Target, a WYL domain-containing protein from Pseudomonadota (possibly a single domain of it): MWSDEQKFEVVIKVTNVVAEYFQRRDLIVGQVIEKELIDGGLIISSKVSHKNEILPVVQYWLPHLRIISPENLQQELEAKMKKYLGI

Starting nanobody (VHH), numbered sequentially rather than by an antibody scheme: QVQLVESGGGLVQAGGSLRLSCAASGSIDSDNRMGWYRQAPGKQRELVAAITTRGRIIYADSVKGRFTISRDNAKNTVYLQMNSLKPGDTAVYYCNLMDFTDTDVVTYWGQGTQVTVSS

Structure prediction before any mutation:
Amino acid sequence: MWSDEQKFEVVIKVTNVVAEYFQRRDLIVGQVIEKELIDGGLIISSKVSHKNEILPVVQYWLPHLRIISPENLQQELEAKMKKYLGI
Amino acid sequence: QVQLVESGGGLVQAGGSLRLSCAASGSIDSDNRMGWYRQAPGKQRELVAAITTRGRIIYADSVKGRFTISRDNAKNTVYLQMNSLKPGDTAVYYCNLMDFTDTDVVTYWGQGTQVTVSS
């Protein structure tokens, strides 16, 4: 029997513009709403085995999702965008 | 501004126990999450355990049943009781605070405390 993959937590801020979609159903695997912000935004978390379980969702909903943790995933995303824009 | 001070790390033999503490000082919102992440050399930082001011607790699967997180809300202090330690628990353990403001989340990190589990 092989061991299971290690999972890590991702914490994401969702703006109020799209929050209703995340409240209506789980758009991220194992989605947990940690906090409903007063402006209508959300802080959500998920446990994933690989960044490819989360980054496509964050990219689809840009600019309304921001990765709070791990910080290196947000930095990776920002670096790709800067390279694309030439800045 | 918020500052986090960790204590309780060290060297322990496999099967042993350690208790980590982290005290938060400064202006902290009444709704927040405190917890522990760890990072071993060459690996990404991973969540170990977290506890919210409302009492919701999260554990990594690898530590369930061995580690216990608790907090003293009056002291803004979080504790991690680490039992049945294994060499694979060797890492730098970082205290984390996620302070939920009205419109955002602000994260704070401690400087880290080394935990080394010898076989």
């Amino acid at each position: 029997m092989w061991s299971d993959e290690q999972k890590f937590e991702v914490v994401i801020k969702v703006t109020n513009v799209v929050a209703e979609y995340f409240q209506r159903r789980d758009l991220i695997v194992g989605q947990v709403i940690e906090k409903e912000l007063i402006d209508g935004g959300l802080i959500i978390s998920s446990k994933v085995s690989h960044k490819n379980e989360i980054l496509p969702v964050v990219q689809y909903w840009l600019p309304h999702l921001r990765i709070i943790s791990p910080e290196n995933l947000q930095q990776e995303l920002e670096a790709k965008m800067k390279k694309y824009l030439g800045i | 501004q918020v500052q986090l001070v960790e204590s309780g790390g060290g060297l322990v033999q496999a099967g042993g126990s350690l208790r980590l503490s982290c005290a938060a000082s400064g202006s902290i919102d009444s709704d927040n999450r405190m917890g522990w992440y760890r990072q071993a050399p060459g690996k990404q930082r991973e969540l170990v355990a977290a506890i919210t001011t409302r009492g919701r607790i999260i554990y990594a699967d690898s530590v369930k049943g061995r580690f216990t997180i608790s907090r003293d809300n009056a002291k803004n202090t979080v504790y991690l009781q680490m039992n049945s330690l294994k060499p694979g628990d060797t890492a730098v353990y970082y205290c984390n605070l996620m302070d939920f403001t009205d419109t955002d989340v602000v994260t704070y990190w401690g400087q880290g405390t080394q935990v080394t589990v010898s076989s």

The structures and outcomes described here were all computed, and nothing said about binding was measured.

## Variant 1: D31Q

D31Q, in CDR1, was predicted to be advantageous over the starting design. Binder Asp31 had packed against target Lys35 and formed a salt bridge with it, and the neutral glutamine kept only the packing. In CDR3, Asp102 took up a salt bridge with that lysine, while Phe100 gained a backbone hydrogen bond to it and a contact with target Glu34. The benefit may have come from these adjustments. This variant became the template, the best design so far, on which further substitutions were made and judged.

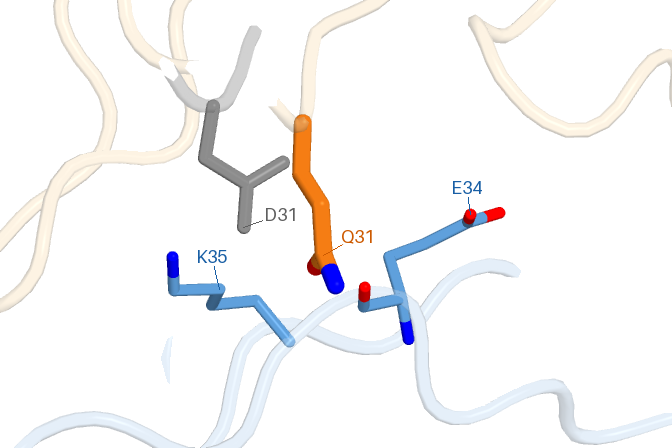
D31Q beside target Glu34 and Lys35, with the old side chain in gray, the new one in orange and target residues in blue. Dashes in these pictures mark polar contacts in a single prediction; the text goes by what most predictions agree on, which may be fewer bonds.

## Variant 2: R54N

The CDR2 substitution R54N was predicted to be tolerated, with little change either way. Binder Arg54 had only grazed target Ile33 and Glu34, and asparagine made no lasting contact. A hydrogen bond from binder Arg56 to target Ser45 also disappeared, at no apparent cost. The template was unchanged.

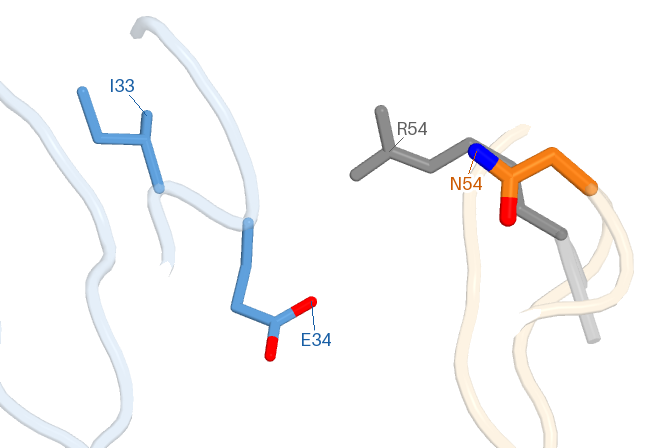
R54N with target Ile33 and Glu34.

## Variant 3: D29S and T107I

Together, D29S in CDR1 and T107I in CDR3 were predicted to be advantageous. Ser29 gave up the salt bridge that binder Asp29 had made with target Lys35. Where Thr107 had hardly reached target Ile68, isoleucine packed against both Ile68 and Val11, hydrophobic strand residues that suit a nonpolar partner.

The pose also shifted. Binder Arg33 gained a salt bridge with target Glu34, and framework Tyr37 and Gln44 gained hydrogen bonds to target Glu9 and Gln6, while binder Arg56, Tyr59 and Phe100 each lost one. The added hydrophobic packing was a plausible cause of the gain, but neither substitution was tested alone. Both entered the template.

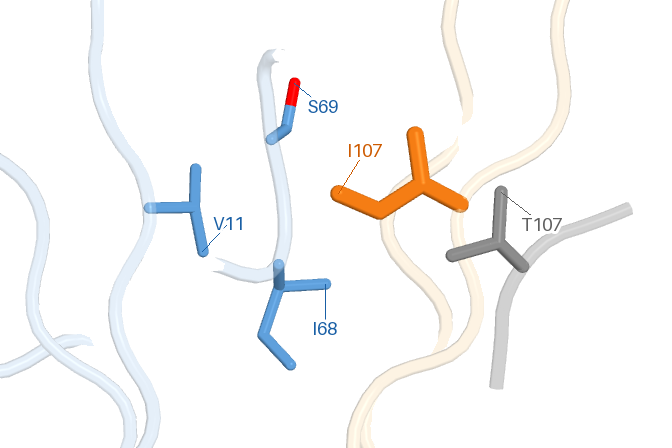
T107I with target Val11, Ile68 and Ser69.

## Variant 4: T103N, V105T and I107A

Combining T103N, V105T and I107A in CDR3 was predicted to be severely damaging, and no reliable pose emerged. In the template, binder Thr103 had made a backbone hydrogen bond to target Lys13, and Val105 and Ile107 had together covered target Val11, Ile43 and Ile68. A polar threonine and a short alanine would probably cover that hydrophobic patch poorly, although the three effects could not be separated. None was kept.

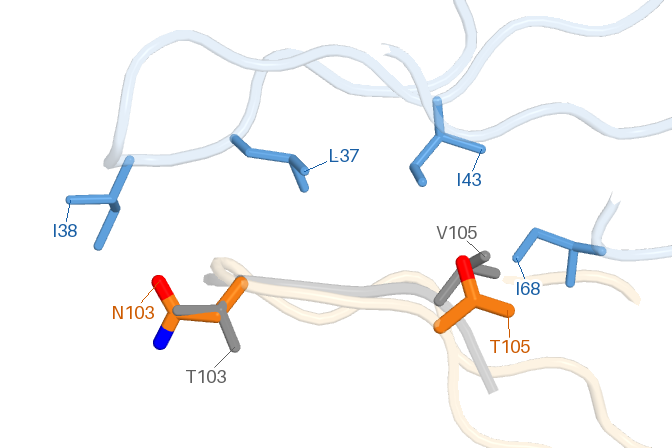
T103N and V105T with target Leu37, Ile38, Ile43 and Ile68.

## Variant 5: Q31R, R56L and V105T

Q31R, R56L and V105T, one in each CDR, were jointly predicted to be highly damaging. The binder could no longer be placed with confidence. Its Gln31 had by then been hydrogen bonding to target Lys35, which an arginine might repel. Leucine could not reproduce the salt bridge from binder Arg56 to target Glu34, and threonine again brought a hydroxyl to the site facing target Ile43 and Ile68. Sharing V105T with variant 4 made that substitution a suspect without proving it responsible. The template stayed as it was.

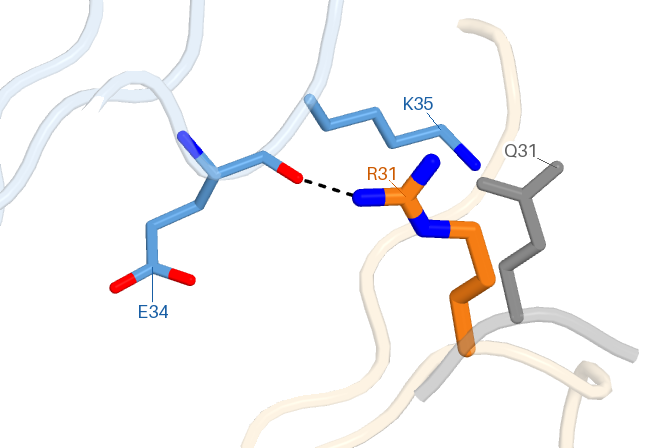
Q31R with target Glu34 and Lys35.

## Variant 6: D102G

On its own, D102G in CDR3 was predicted to be advantageous. Binder Asp102 had packed on target Ile38, a loop residue, and formed a hydrogen bond with it from backbone to backbone. Glycine lost the packing but kept the bond, which needs no side chain. Binder Thr103 and Arg33 gained packing on target Asp39 and Glu34, respectively, while framework Glu46 lost its contact with target Gln6. Glycine may have let the loop settle more comfortably, and it also removed a negative charge near target Asp39. It was carried forward.

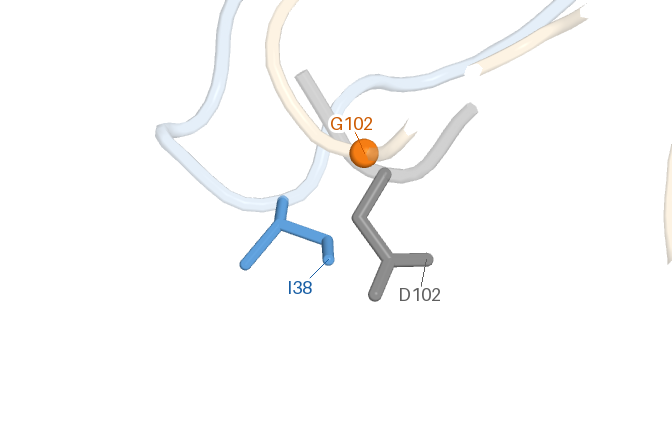
D102G with target Ile38.

## Variant 7: T52N

T52N was predicted to be tolerated, leaving the design about level with the template. Neither residue at this CDR2 position made sustained contact with the target. Elsewhere, binder Leu47 gained packing on target Glu9, and binder Asp104 lost packing on target Lys13. The substitution was not adopted.

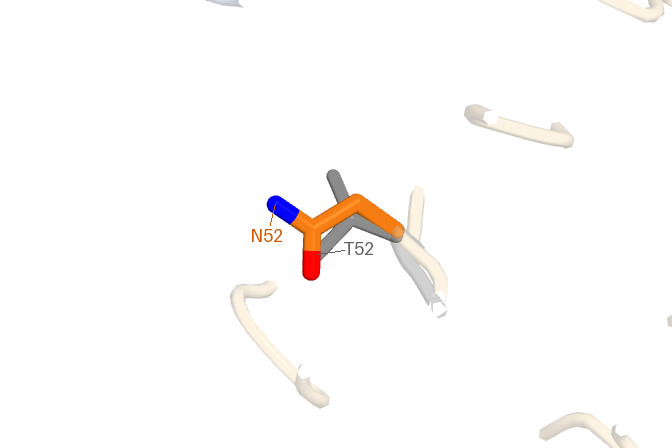
T52N, with no target residue near enough to be drawn.

## Variant 8: F100L

In CDR3, F100L was predicted to be severely damaging and left no dependable pose. Binder Phe100 had rested on target Glu34, Lys35 and Ile43. A flat ring can lie against both an isoleucine and the aliphatic stems of charged residues, and the smaller, branched leucine presumably could not fill the same space. Phe100 was retained.

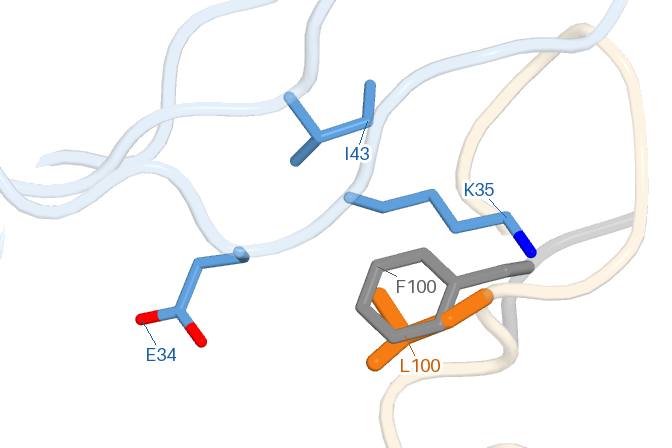
F100L with target Glu34, Lys35 and Ile43.

## Variant 9: R56E

The CDR2 charge reversal R56E was predicted to be damaging. Binder Arg56 had formed a salt bridge with target Glu34, whereas glutamate found no stable partner. Beyond removing that pairing, it placed a negative charge near an acidic residue, a likely source of repulsion. The variant was dropped.

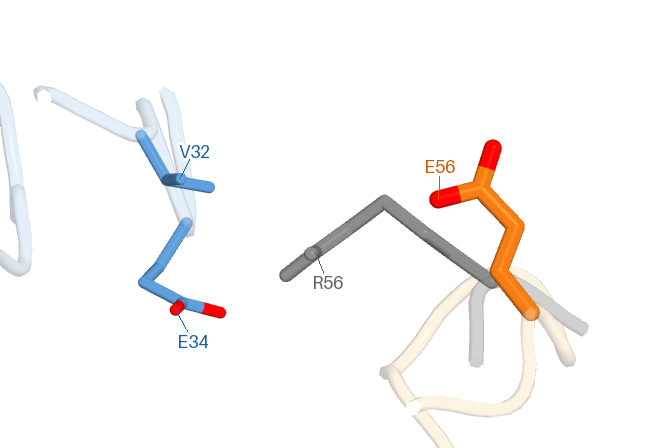
R56E with target Val32 and Glu34.

## Variant 10: R33Y

Predictions for R33Y, in CDR1, showed it to be highly damaging, with no credible pose. Binder Arg33 had formed salt bridges with both target Glu9 and Glu34 and had also packed on the latter. An uncharged, rigid tyrosine could replace neither salt bridge, which probably explained the loss. The template kept Arg33.

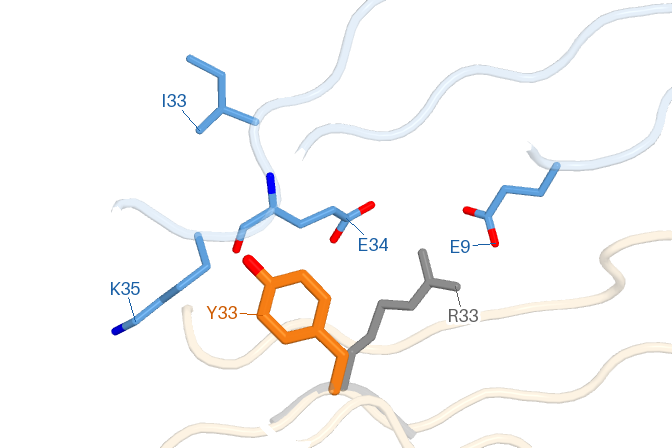
R33Y, laid onto the earlier design's pose, with target Glu9, Ile33, Glu34 and Lys35.

## Variant 11: I58S and F100M

The pairing of I58S in CDR2 with F100M in CDR3 was predicted to be strongly damaging. Binder Ile58 had only brushed target Glu34 and Lys47, and serine brushed just Lys47. Methionine kept all three packing partners of Phe100 and added a backbone hydrogen bond to target Lys35. Other contacts were mostly gains, so they did not explain the outcome. A flexible chain may have been a poor replacement for the ring, but I58S could also have contributed. Neither was kept.

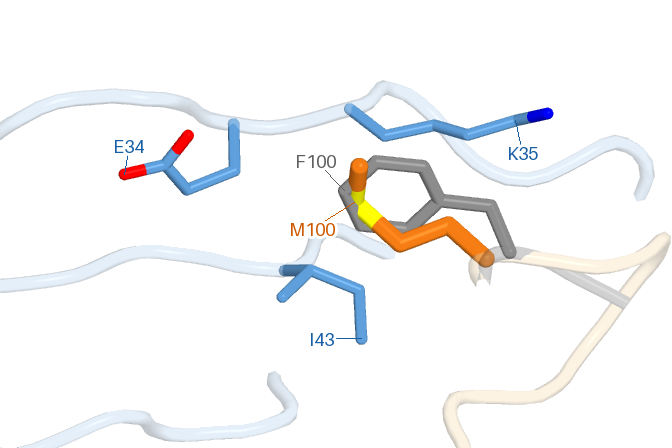
F100M with target Glu34, Lys35 and Ile43.

## Variant 12: T52N, R56K and I58V

Three CDR2 substitutions, T52N, R56K and I58V, were together predicted to be advantageous. Binder Asn52 and Val58 made no steady contacts, and Lys56 merely skimmed target Val32, without the salt bridge from Arg56 to target Glu34. In the framework, Glu46 gained a hydrogen bond and packing with target Gln6, and Leu47 packed on target Glu9. Binder Arg33 and Asp104 lost some packing.

The framework contacts may have helped, but no single substitution could be credited. The salt bridge at position 56 was evidently dispensable here, which pointed toward repulsion as the problem with R56E. All three joined the template.

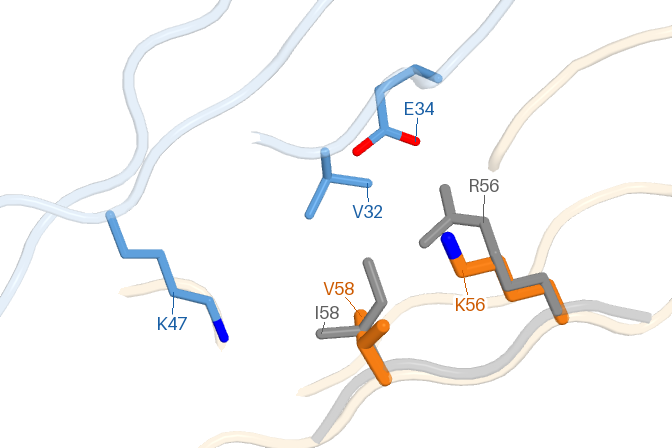
R56K and I58V with target Val32, Glu34 and Lys47.

## Variant 13: G102Y

G102Y was predicted to be damaging. Tyrosine preserved this CDR3 position's backbone hydrogen bond with target Ile38 and added packing on it. Binder Asp104 regained packing on target Lys13, but binder Glu46 lost its hydrogen bond to target Gln6. Both aspartate and tyrosine had now packed on Ile38 and fared worse than glycine, suggesting that backbone freedom mattered more than side-chain contact. Gly102 stayed.

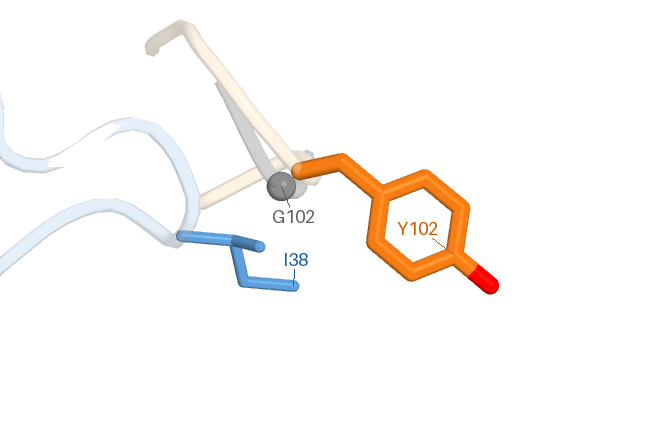
G102Y with target Ile38.

## Variant 14: T103Y

At the next CDR3 position, T103Y was predicted to be tolerated. Like threonine, tyrosine made a backbone hydrogen bond to target Lys13 and packed on target Asp39, and it also reached target Ile38. The site apparently had room for a ring but did not reward the extra contact, and the template kept Thr103.

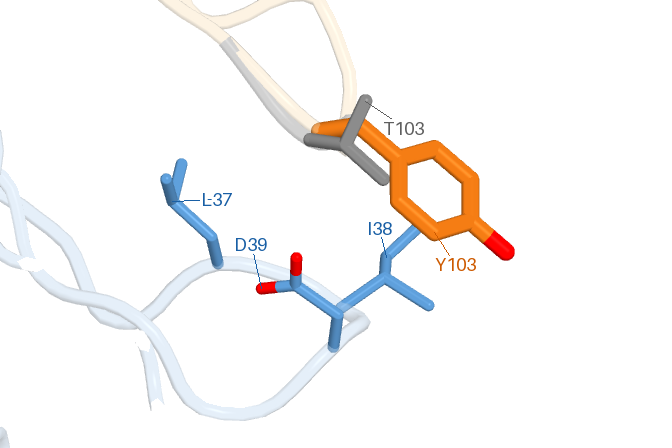
T103Y with target Leu37, Ile38 and Asp39.

## Variant 15: F100W

F100W, in CDR3, was predicted to be severely damaging. Tryptophan packed on the same target residues as phenylalanine, namely Glu34, Lys35 and Ile43. Binder Met98 lost its contact with target Glu34 and binder Asp104 gained one with target Lys13, changes too small to explain so large a drop. Taken with the leucine and methionine variants, this suggested a site sensitive to exact size and shape. Tryptophan was not adopted.

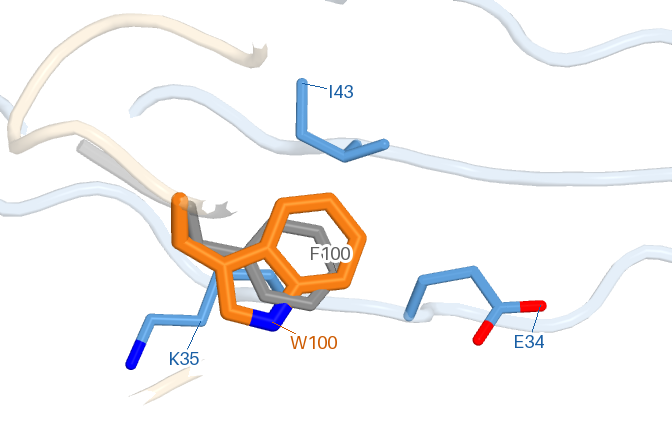
F100W with target Glu34, Lys35 and Ile43.

## Variant 16: M98R, D104Y and V105I

As a set, the CDR3 substitutions M98R, D104Y and V105I were predicted to be highly damaging, and the binder took a different pose. Its Arg98 formed a salt bridge with target Glu9, where methionine had packed on target Val11 and Glu34. Tyr104 lost the aspartate's salt bridge with target Lys13 and only grazed target Ile68. Ile105 packed on target Val11 instead of Ile43 and Ile68. The new ion pair apparently could not offset these losses, though the blame could not be divided. None was carried forward.

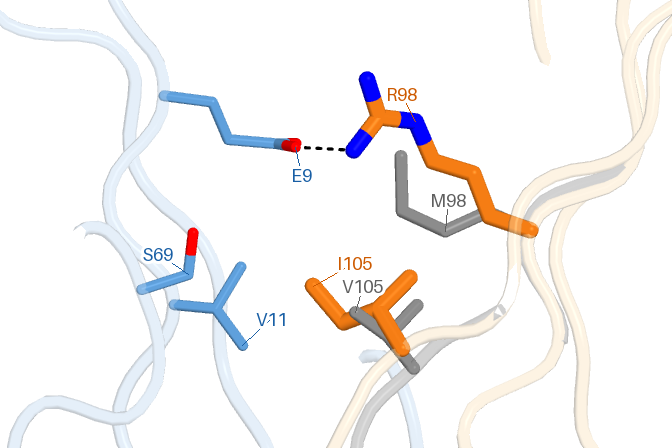
M98R and V105I, with the old binder laid onto the new pose, beside target Glu9, Val11 and Ser69.

## The best design and the target's preferences

Variant 12 was the best overall, carrying D29S, D31Q, T52N, R56K, I58V, D102G and T107I. It was predicted to be far better than the starting design, and its interface was modelled with confidence.

Final sequence: QVQLVESGGGLVQAGGSLRLSCAASGSISSQNRMGWYRQAPGKQRELVAAINTRGKIVYADSVKGRFTISRDNAKNTVYLQMNSLKPGDTAVYYCNLMDFTGTDVVIYWGQGTQVTVSS

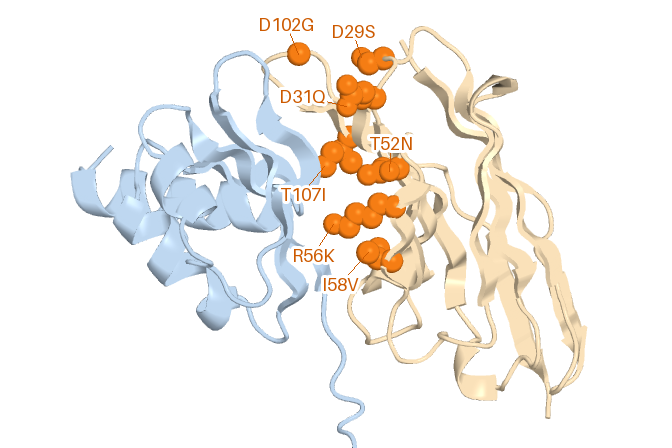
The final complex, with the target in pale blue, the binder in pale orange and side chains that differ from the start as orange spheres.

The predictions favored a CDR3 that covered target Val11, Ile43 and Ile68 with nonpolar side chains, supplied by Met98, Phe100, Val105 and Ile107. The clearest preference was for phenylalanine at binder position 100, while support for the other three came from combined substitutions. Glycine was preferred at position 102, bonding through its backbone to target Ile38, and position 103 accepted threonine or tyrosine.

Among polar contacts, the predictions favored binder Arg33 bridging target Glu9 and Glu34, and glutamine over aspartate at position 31, beside target Lys35. The best design also kept binder Asp104 paired with target Lys13, and framework Tyr37, Glu46 and Leu47 against target Gln6 and Glu9. Positions 52 and 54 of the binder each accepted asparagine.

The predictions argued against replacing binder Phe100 or Arg33, placing an acid at position 56, adding bulk at 102, and combinations that made the hydrophobic face of CDR3 smaller or more polar.